Engineer: The target is YoeB, a putative bacterial mRNA interferase: MYPIHLSKKAVKDIASLRKENPKYAAKLWDLILDIFKHPFTGIGEPEALKGDLRGWWSRRITQKHRLVYRIKNEVLEIASCYGHYGDK

The starting nanobody, numbered sequentially, is: DVQLVESGGGVVQPGGSLRLSCVASGYSFSSLSMGWYRQAPGKEREKVAHINTDGSTDYADSAKGRFTISRDESKNTVYLQMNSLRPEDTAAYYCRAFSIDDFEYYWGQGTLVTVSS

Predicted complex (target, then binder):
């Protein structure tokens, strides 16, 4: 089990998910638990990101919301979990 | 707040070279993904080169083999070395930063490069 580090944005995003629909916050936790078991496969269609987010991964929370994360130095870093990266 | 200040633009002959600099302030430079973009009159802004926090780089086809992006962590500066310049490289060149911590993009005001024939 990795220690979790939340970016400033990720802290705000968790509150936004819970406010919008508590089921989305529950989905976020399901994804985190799955990441602990297999960081780069599993539920939520894990995908390696490119460009500015090279080295980061995404998993789907909903059609609109993505979990953006990486594992570095045995820490699960969460950059964002509200909204969709790559929207124009 | 991240502030980006470009410098090094100017007028140069075809085949010449220029080195652009972009100094980033107000933020941890090591957490910024940096890039150079350009916009010629009447055209859309386009990516020229990009350098991630791990030093990996990516170039537009028009820049490959002629331009080199680099970063100096000690000076909070990203550079674009432009060699073998052509008239079609004439544009305003913009520094751009992406901050993973706030998930935000920041732009400089630009520096003009003119390649005169």
């Amino acid at each position: 089990m990795y220690p979790i580090h939340l970016s400033k944005k990720a802290v705000k995003d968790i509150a936004s998910l819970r406010k919008e629909n508590p089921k989305y916050a529950a989905k976020l936790w399901d994804l985190i638990l799955d990441i602990f078991k297999h960081p780069f496969t599993g539920i939520g269609e894990p995908e390696a990101l490119k460009g500015d987010l090279r080295g980061w991964w995404s998993r789907r929370i909903t059609q609109k919301h993505r979990l953006v994360y990486r594992i570095k130095n045995e820490v699960l870093e969460i950059a964002s979990c509200y909204g969709h990266y790559g929207d124009k | 707040d991240v502030q980006l200040v470009e410098s090094g633009g100017g007028v140069v002959q075809p085949g010449g070279s220029l080195r652009l600099s972009c100094v980033a302030s107000g933020y941890s430079f090591s957490s910024l993904s940096m890039g150079w973009y350009r916009q010629a009159p009447g055209k859309e802004r386009e990516k020229v080169a990009h350098i991630n926090t791990d030093g990996s780089t990516d170039y537009a086809d028009s820049a490959k083999g002629r331009f080199t992006i680099s970063r100096d962590e000690s000076k909070n500066t990203v550079y674009l070395q432009m060699n073998s310049l052509r008239p079609e490289d004439t544009a305003a060149y913009y520094c751009r930063a992406f901050s993973i911590d706030d998930f935000e993009y920041y732009w400089g005001q630009g520096t003009l490069v003119t390649v005169s024939s």

Analyst: Every structure and outcome here is a computed prediction, and none is a laboratory measurement.

Engineer: The first trial gives the nanobody S56D, D101E and F103E. What happens?

Analyst: It scores far below the starting design, which remains our template, the best so far. No reliable pose emerges. In CDR3, Phe103 rests against the target's Lys9, Leu53, Ala79, Ser80 and Tyr85, and a charged glutamate probably suits that partly nonpolar patch poorly, though three mutations share the result.

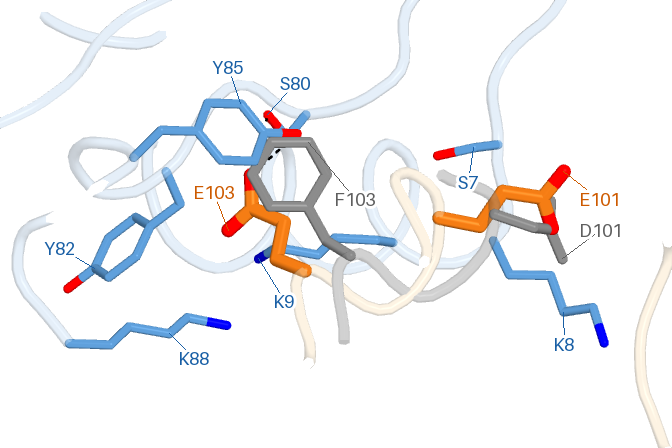
F103E and D101E near target Lys8, Lys9 and Tyr85, with old side chains gray, new ones orange and target residues blue. Only one of the repeated predictions is pictured each time, with dashes for its possible hydrogen bonds; some don't hold up in repeat predictions, and the text doesn't count them.

Engineer: What about S56R, F98L, D101A and Y105E?

Analyst: They are expected to hurt badly, leaving the complex uncertain. In the template, Phe98 covers target Asp52 and Leu53, Tyr105 hydrogen-bonds to that aspartate, and Ser56 to target Arg54. Putting glutamate near aspartate and arginine near arginine could cause repulsion at both sites.

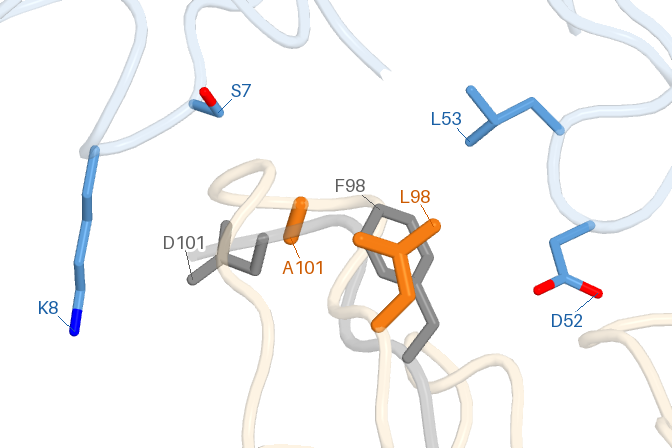
F98L and D101A with target Ser7, Lys8, Asp52 and Leu53.

Engineer: And S31K, N52S, I100Y and D101E?

Analyst: Predicted binding is about unchanged, so the template stays. The pose shifts, and Tyr100 bonds to the backbone of target Asp52, whereas Ile100 lay against target Trp56 and Ala79. The nanobody's position 52 loses its bond to target Gly51, while Phe103 trades target Lys9 and Ser80 for Ser7 and Trp56. Gains and losses may cancel.

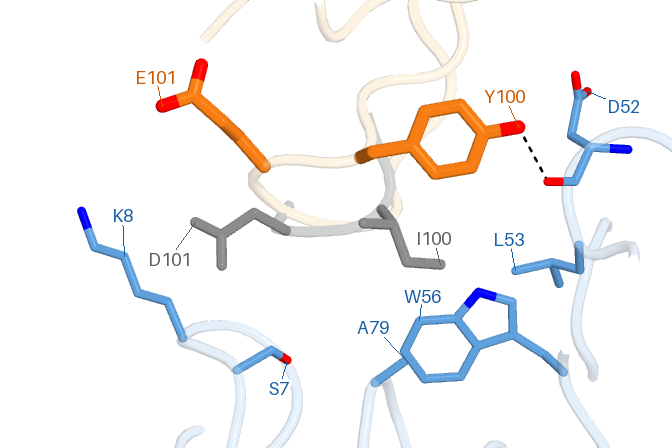
I100Y and D101E with target Lys8, Asp52, Trp56 and Ala79.

Engineer: How do N52D, F98I, D101S and F103Y fare?

Analyst: The variant is predicted to bind much more weakly, with no dependable placement. It removes Phe98's ring from target Asp52 and Leu53, and puts a charge where the nanobody's Asn52 bonded to the backbone of target Gly51. No single cause can be isolated.

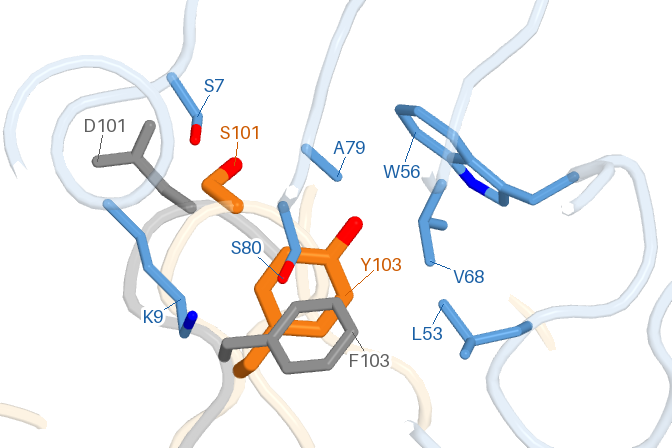
F103Y and D101S overlaid on the template's pose, near target Lys9, Leu53 and Ser80.

Engineer: Suppose F103Y comes with H50R and D54E.

Analyst: That set is predicted to improve binding and becomes the template. In CDR2, Arg50 gives up histidine's bond to target Asp52, but lies against Gly51 and forms a salt bridge with Asp87. The nanobody's Asp54 had no steady partner, whereas the longer Glu54 pairs with target Arg70 and Lys72. Tyr103 keeps most of phenylalanine's contacts. The new charge pairs plausibly help, though the credit is shared.

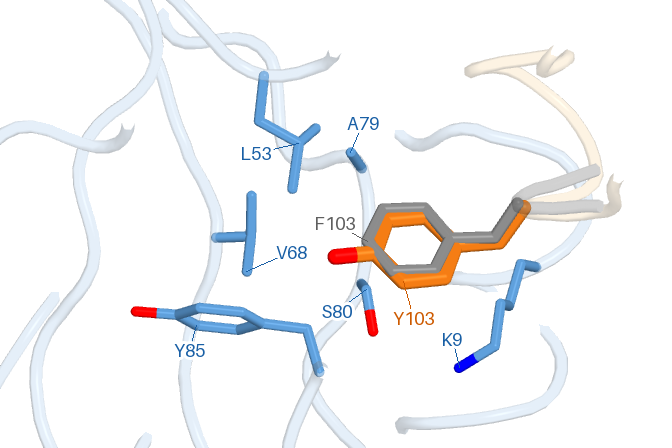
F103Y with target Lys9, Leu53, Ser80 and Tyr85.

Engineer: What do T57H, D101S and Y105H do?

Analyst: They are expected to hurt, so none is kept. In this template, Asp101 sits against target Lys8 and hydrogen-bonds with the backbone of Lys8 and Lys9, while Ser101 only grazes that region. Positions 57 and 105 make little contact before or after, making the loss at 101 the likeliest explanation.

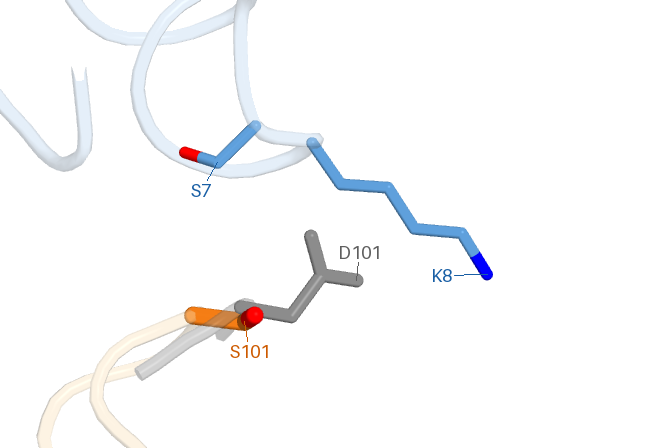
D101S beside target Ser7 and Lys8.

Engineer: And S33N, R50Y, R96Y and Y105W?

Analyst: This variant scores far below the template and has no trustworthy pose. Tyrosines cannot reproduce the salt bridges from Arg50 to target Asp87 and from Arg96 to target Asp52. CDR1's Ser33, another partner of that Asp52, also changes, so several losses could contribute.

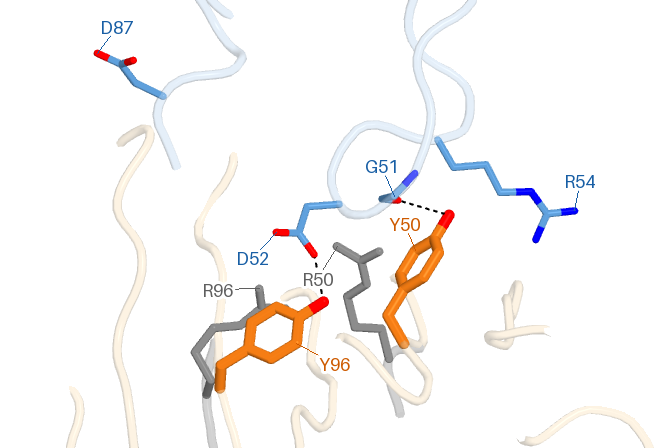
R50Y and R96Y with target Gly51, Asp52, Arg54 and Asp87.

Engineer: What follows from S33H, E54D, T57Q and Y103T?

Analyst: Predicted binding is severely impaired, and the model cannot place the nanobody reliably. Histidine may crowd target Asp52, the shorter aspartate may fall short of target Arg70 and Lys72, and threonine offers much less surface than tyrosine to target Leu53 and its neighbors.

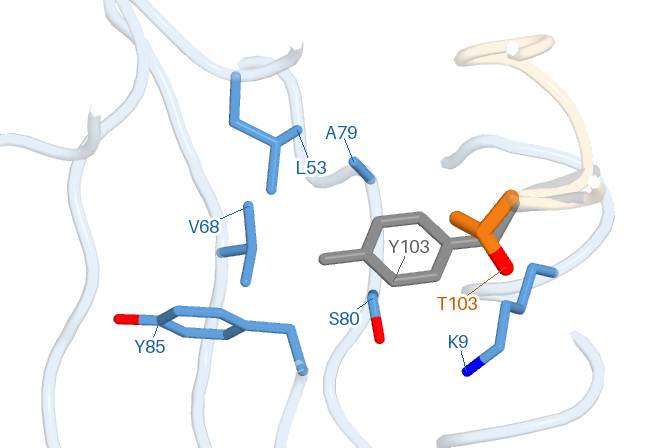
Y103T overlaid on the template's pose, with target Lys9, Leu53, Ser80 and Tyr85.

Engineer: What does S33D do alone?

Analyst: It is expected to hurt greatly, with no convincing complex left. Ser33 touches target Asp52 and hydrogen-bonds to it. Aspartate is larger and brings a like charge, so crowding and repulsion are both plausible.

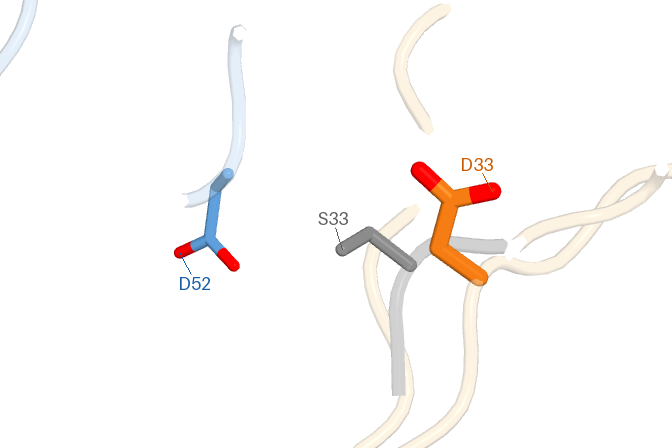
S33D beside target Asp52.

Engineer: And S56W alone?

Analyst: It is predicted to bind more tightly and becomes the template. By now Ser56 in CDR2 only brushes target Arg54, whereas tryptophan packs against it. A broad aromatic ring suits arginine's flat, charged end and long stem, which probably explains the gain.

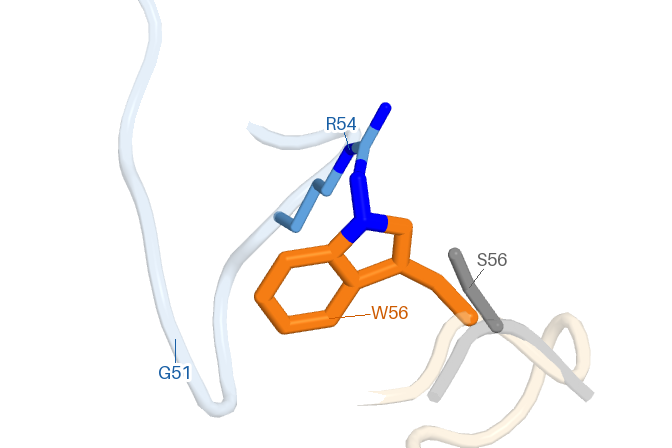
S56W with target Gly51 and Arg54.

Engineer: How about S31T, S99D, I100L and D102Q?

Analyst: Together they score above the template, and all four carry forward. Gln102 settles against target Lys8, where Asp102 only skimmed Lys9. Leu100 keeps isoleucine's contact with target Trp56, and positions 31 and 99 have no steady partner either way. The added CDR3 contact may help, but it is not tested separately.

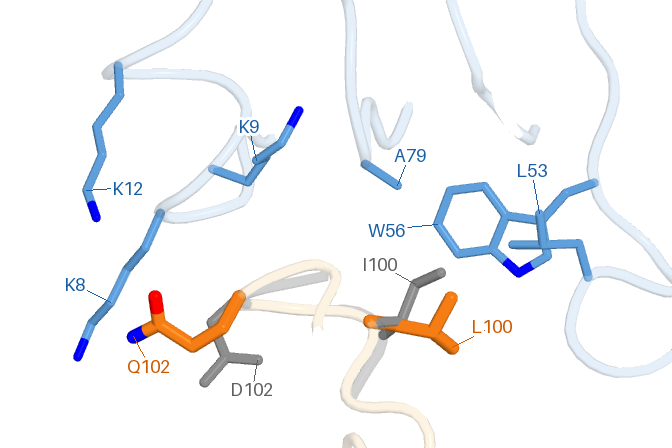
I100L and D102Q with target Lys8, Lys9 and Trp56.

Engineer: What happens with R50H, E54D, W56S and L100F?

Analyst: They are predicted to impair binding sharply, and the pose becomes uncertain. Three restore starting residues, removing the side chains that engage target Asp87, Arg70, Lys72 and Arg54. Since the starting design docks with those original residues, their return may not be the whole story. Phe100 could also fit poorly against target Trp56.

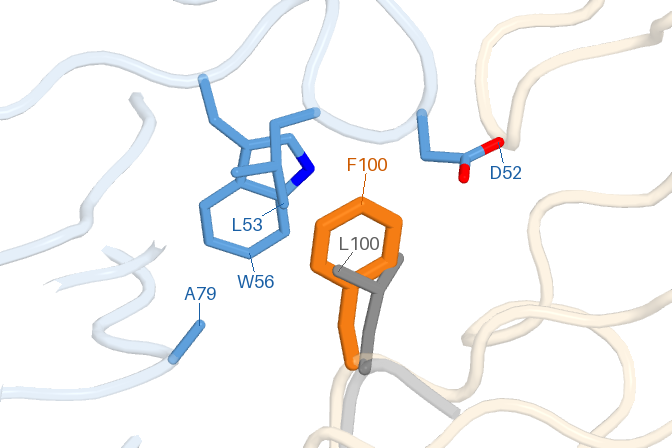
L100F with target Asp52, Leu53, Trp56 and Ala79.

Engineer: And R50N by itself?

Analyst: It is predicted to bind more weakly and is dropped. Asn50 hydrogen-bonds to target Asp52, but loses arginine's contact with Gly51 and salt bridge to Asp87. Target Leu53 also swaps Tyr103 for Leu100 as a partner. Arginine's reach and charge appear to be worth more than the new bond.

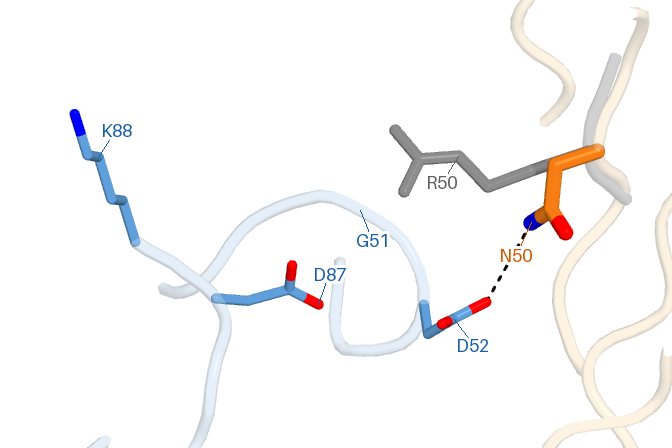
R50N with target Gly51, Asp52, Asp87 and Lys88.

Engineer: What about S33A, R96K and Y105R?

Analyst: The result scores far below the template. Ala33 still touches target Asp52 but cannot offer serine's hydrogen bond. Lys96 keeps the salt bridge to that aspartate, yet loses arginine's bond to the backbone of target Lys88. Tyr105 bonds to target Gly86's backbone and lies against Lys88 in this template, while Arg105 finds no steady partner. Preserving the charge pair seems insufficient.

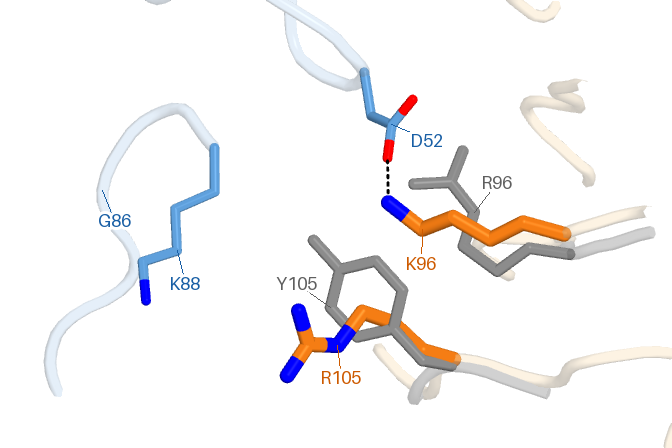
R96K and Y105R with target Asp52, Gly86 and Lys88.

Engineer: How does D101K fare?

Analyst: This single mutation is expected to hurt severely, leaving no reliable pose. Asp101 holds the backbone at target Lys8 and Lys9, and another lysine there probably meets repulsion. Even a contact made largely through backbone can depend on the side chain.

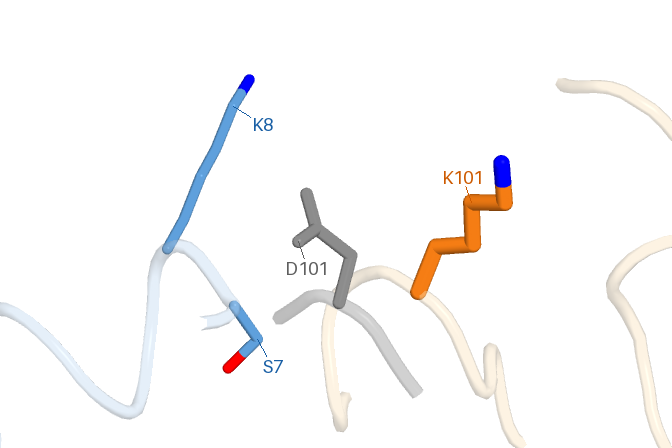
D101K beside target Ser7 and Lys8.

Engineer: And Y27N, N52H and Y103R?

Analyst: That variant is predicted to bind far more weakly, and its placement is unresolved. In the template, Tyr27 hydrogen-bonds to target Lys8, the nanobody's Asn52 to the backbone of target Arg54, and Tyr103 covers target Lys9, Leu53, Ala79 and Ser80. Arginine may suit that last patch poorly, but any of the three could matter.

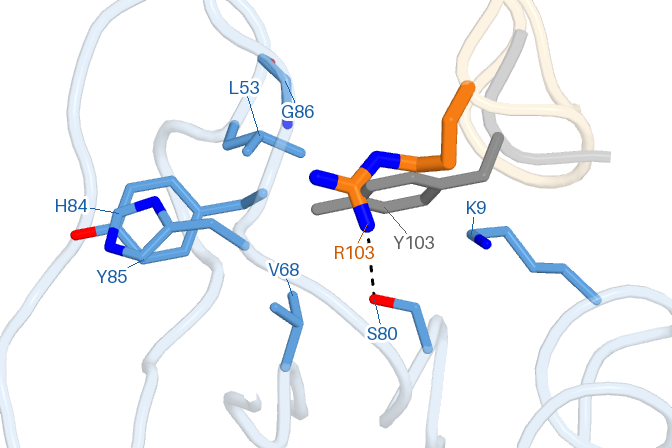
Y103R with target Lys9, Leu53, Ser80 and Tyr85.

Engineer: Which design comes out best overall?

Analyst: The one carrying S31T, H50R, D54E, S56W, S99D, I100L, D102Q and F103Y. It scores far above the start, with a confidently predicted interface: DVQLVESGGGVVQPGGSLRLSCVASGYSFSTLSMGWYRQAPGKEREKVARINTEGWTDYADSAKGRFTISRDESKNTVYLQMNSLRPEDTAAYYCRAFDLDQYEYYWGQGTLVTVSS

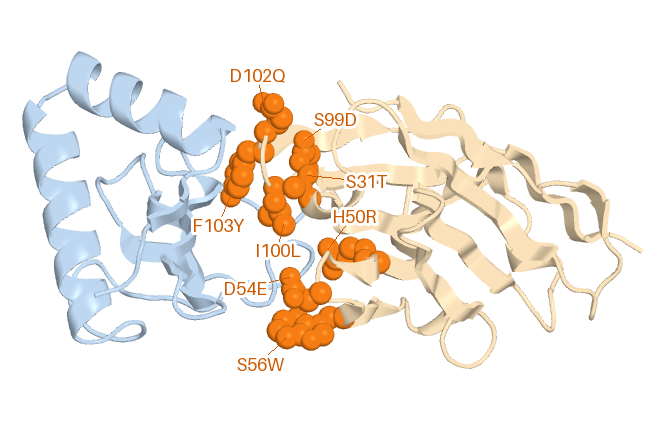
The final complex, with the target pale blue, the nanobody pale orange and side chains differing from the start as orange spheres.

Engineer: What does this target want from a binder?

Analyst: The predictions favor surrounding target Asp52 with a small hydrogen-bond donor at 33, arginine at 96 and phenylalanine at 98. In CDR2, they favor Arg50 reaching target Asp87, Glu54 pairing with target Arg70 and Lys72, and tryptophan at 56 against target Arg54.

In CDR3, they favor an aromatic ring at 103 over target Leu53, an aliphatic side chain at 100 against target Trp56, Asp101 and Gln102 beside target Lys8, and Tyr105 near target Gly86 and Lys88.

The clearest evidence comes from single mutations, which support tryptophan at 56 and argue against aspartate at 33, lysine at 101 and asparagine at 50. The other preferences rest on contacts and grouped mutations. Overall, the predictions favor avoiding like charges across the interface, shortening of the side chains that form salt bridges, and loss of the rings at 98 and 103.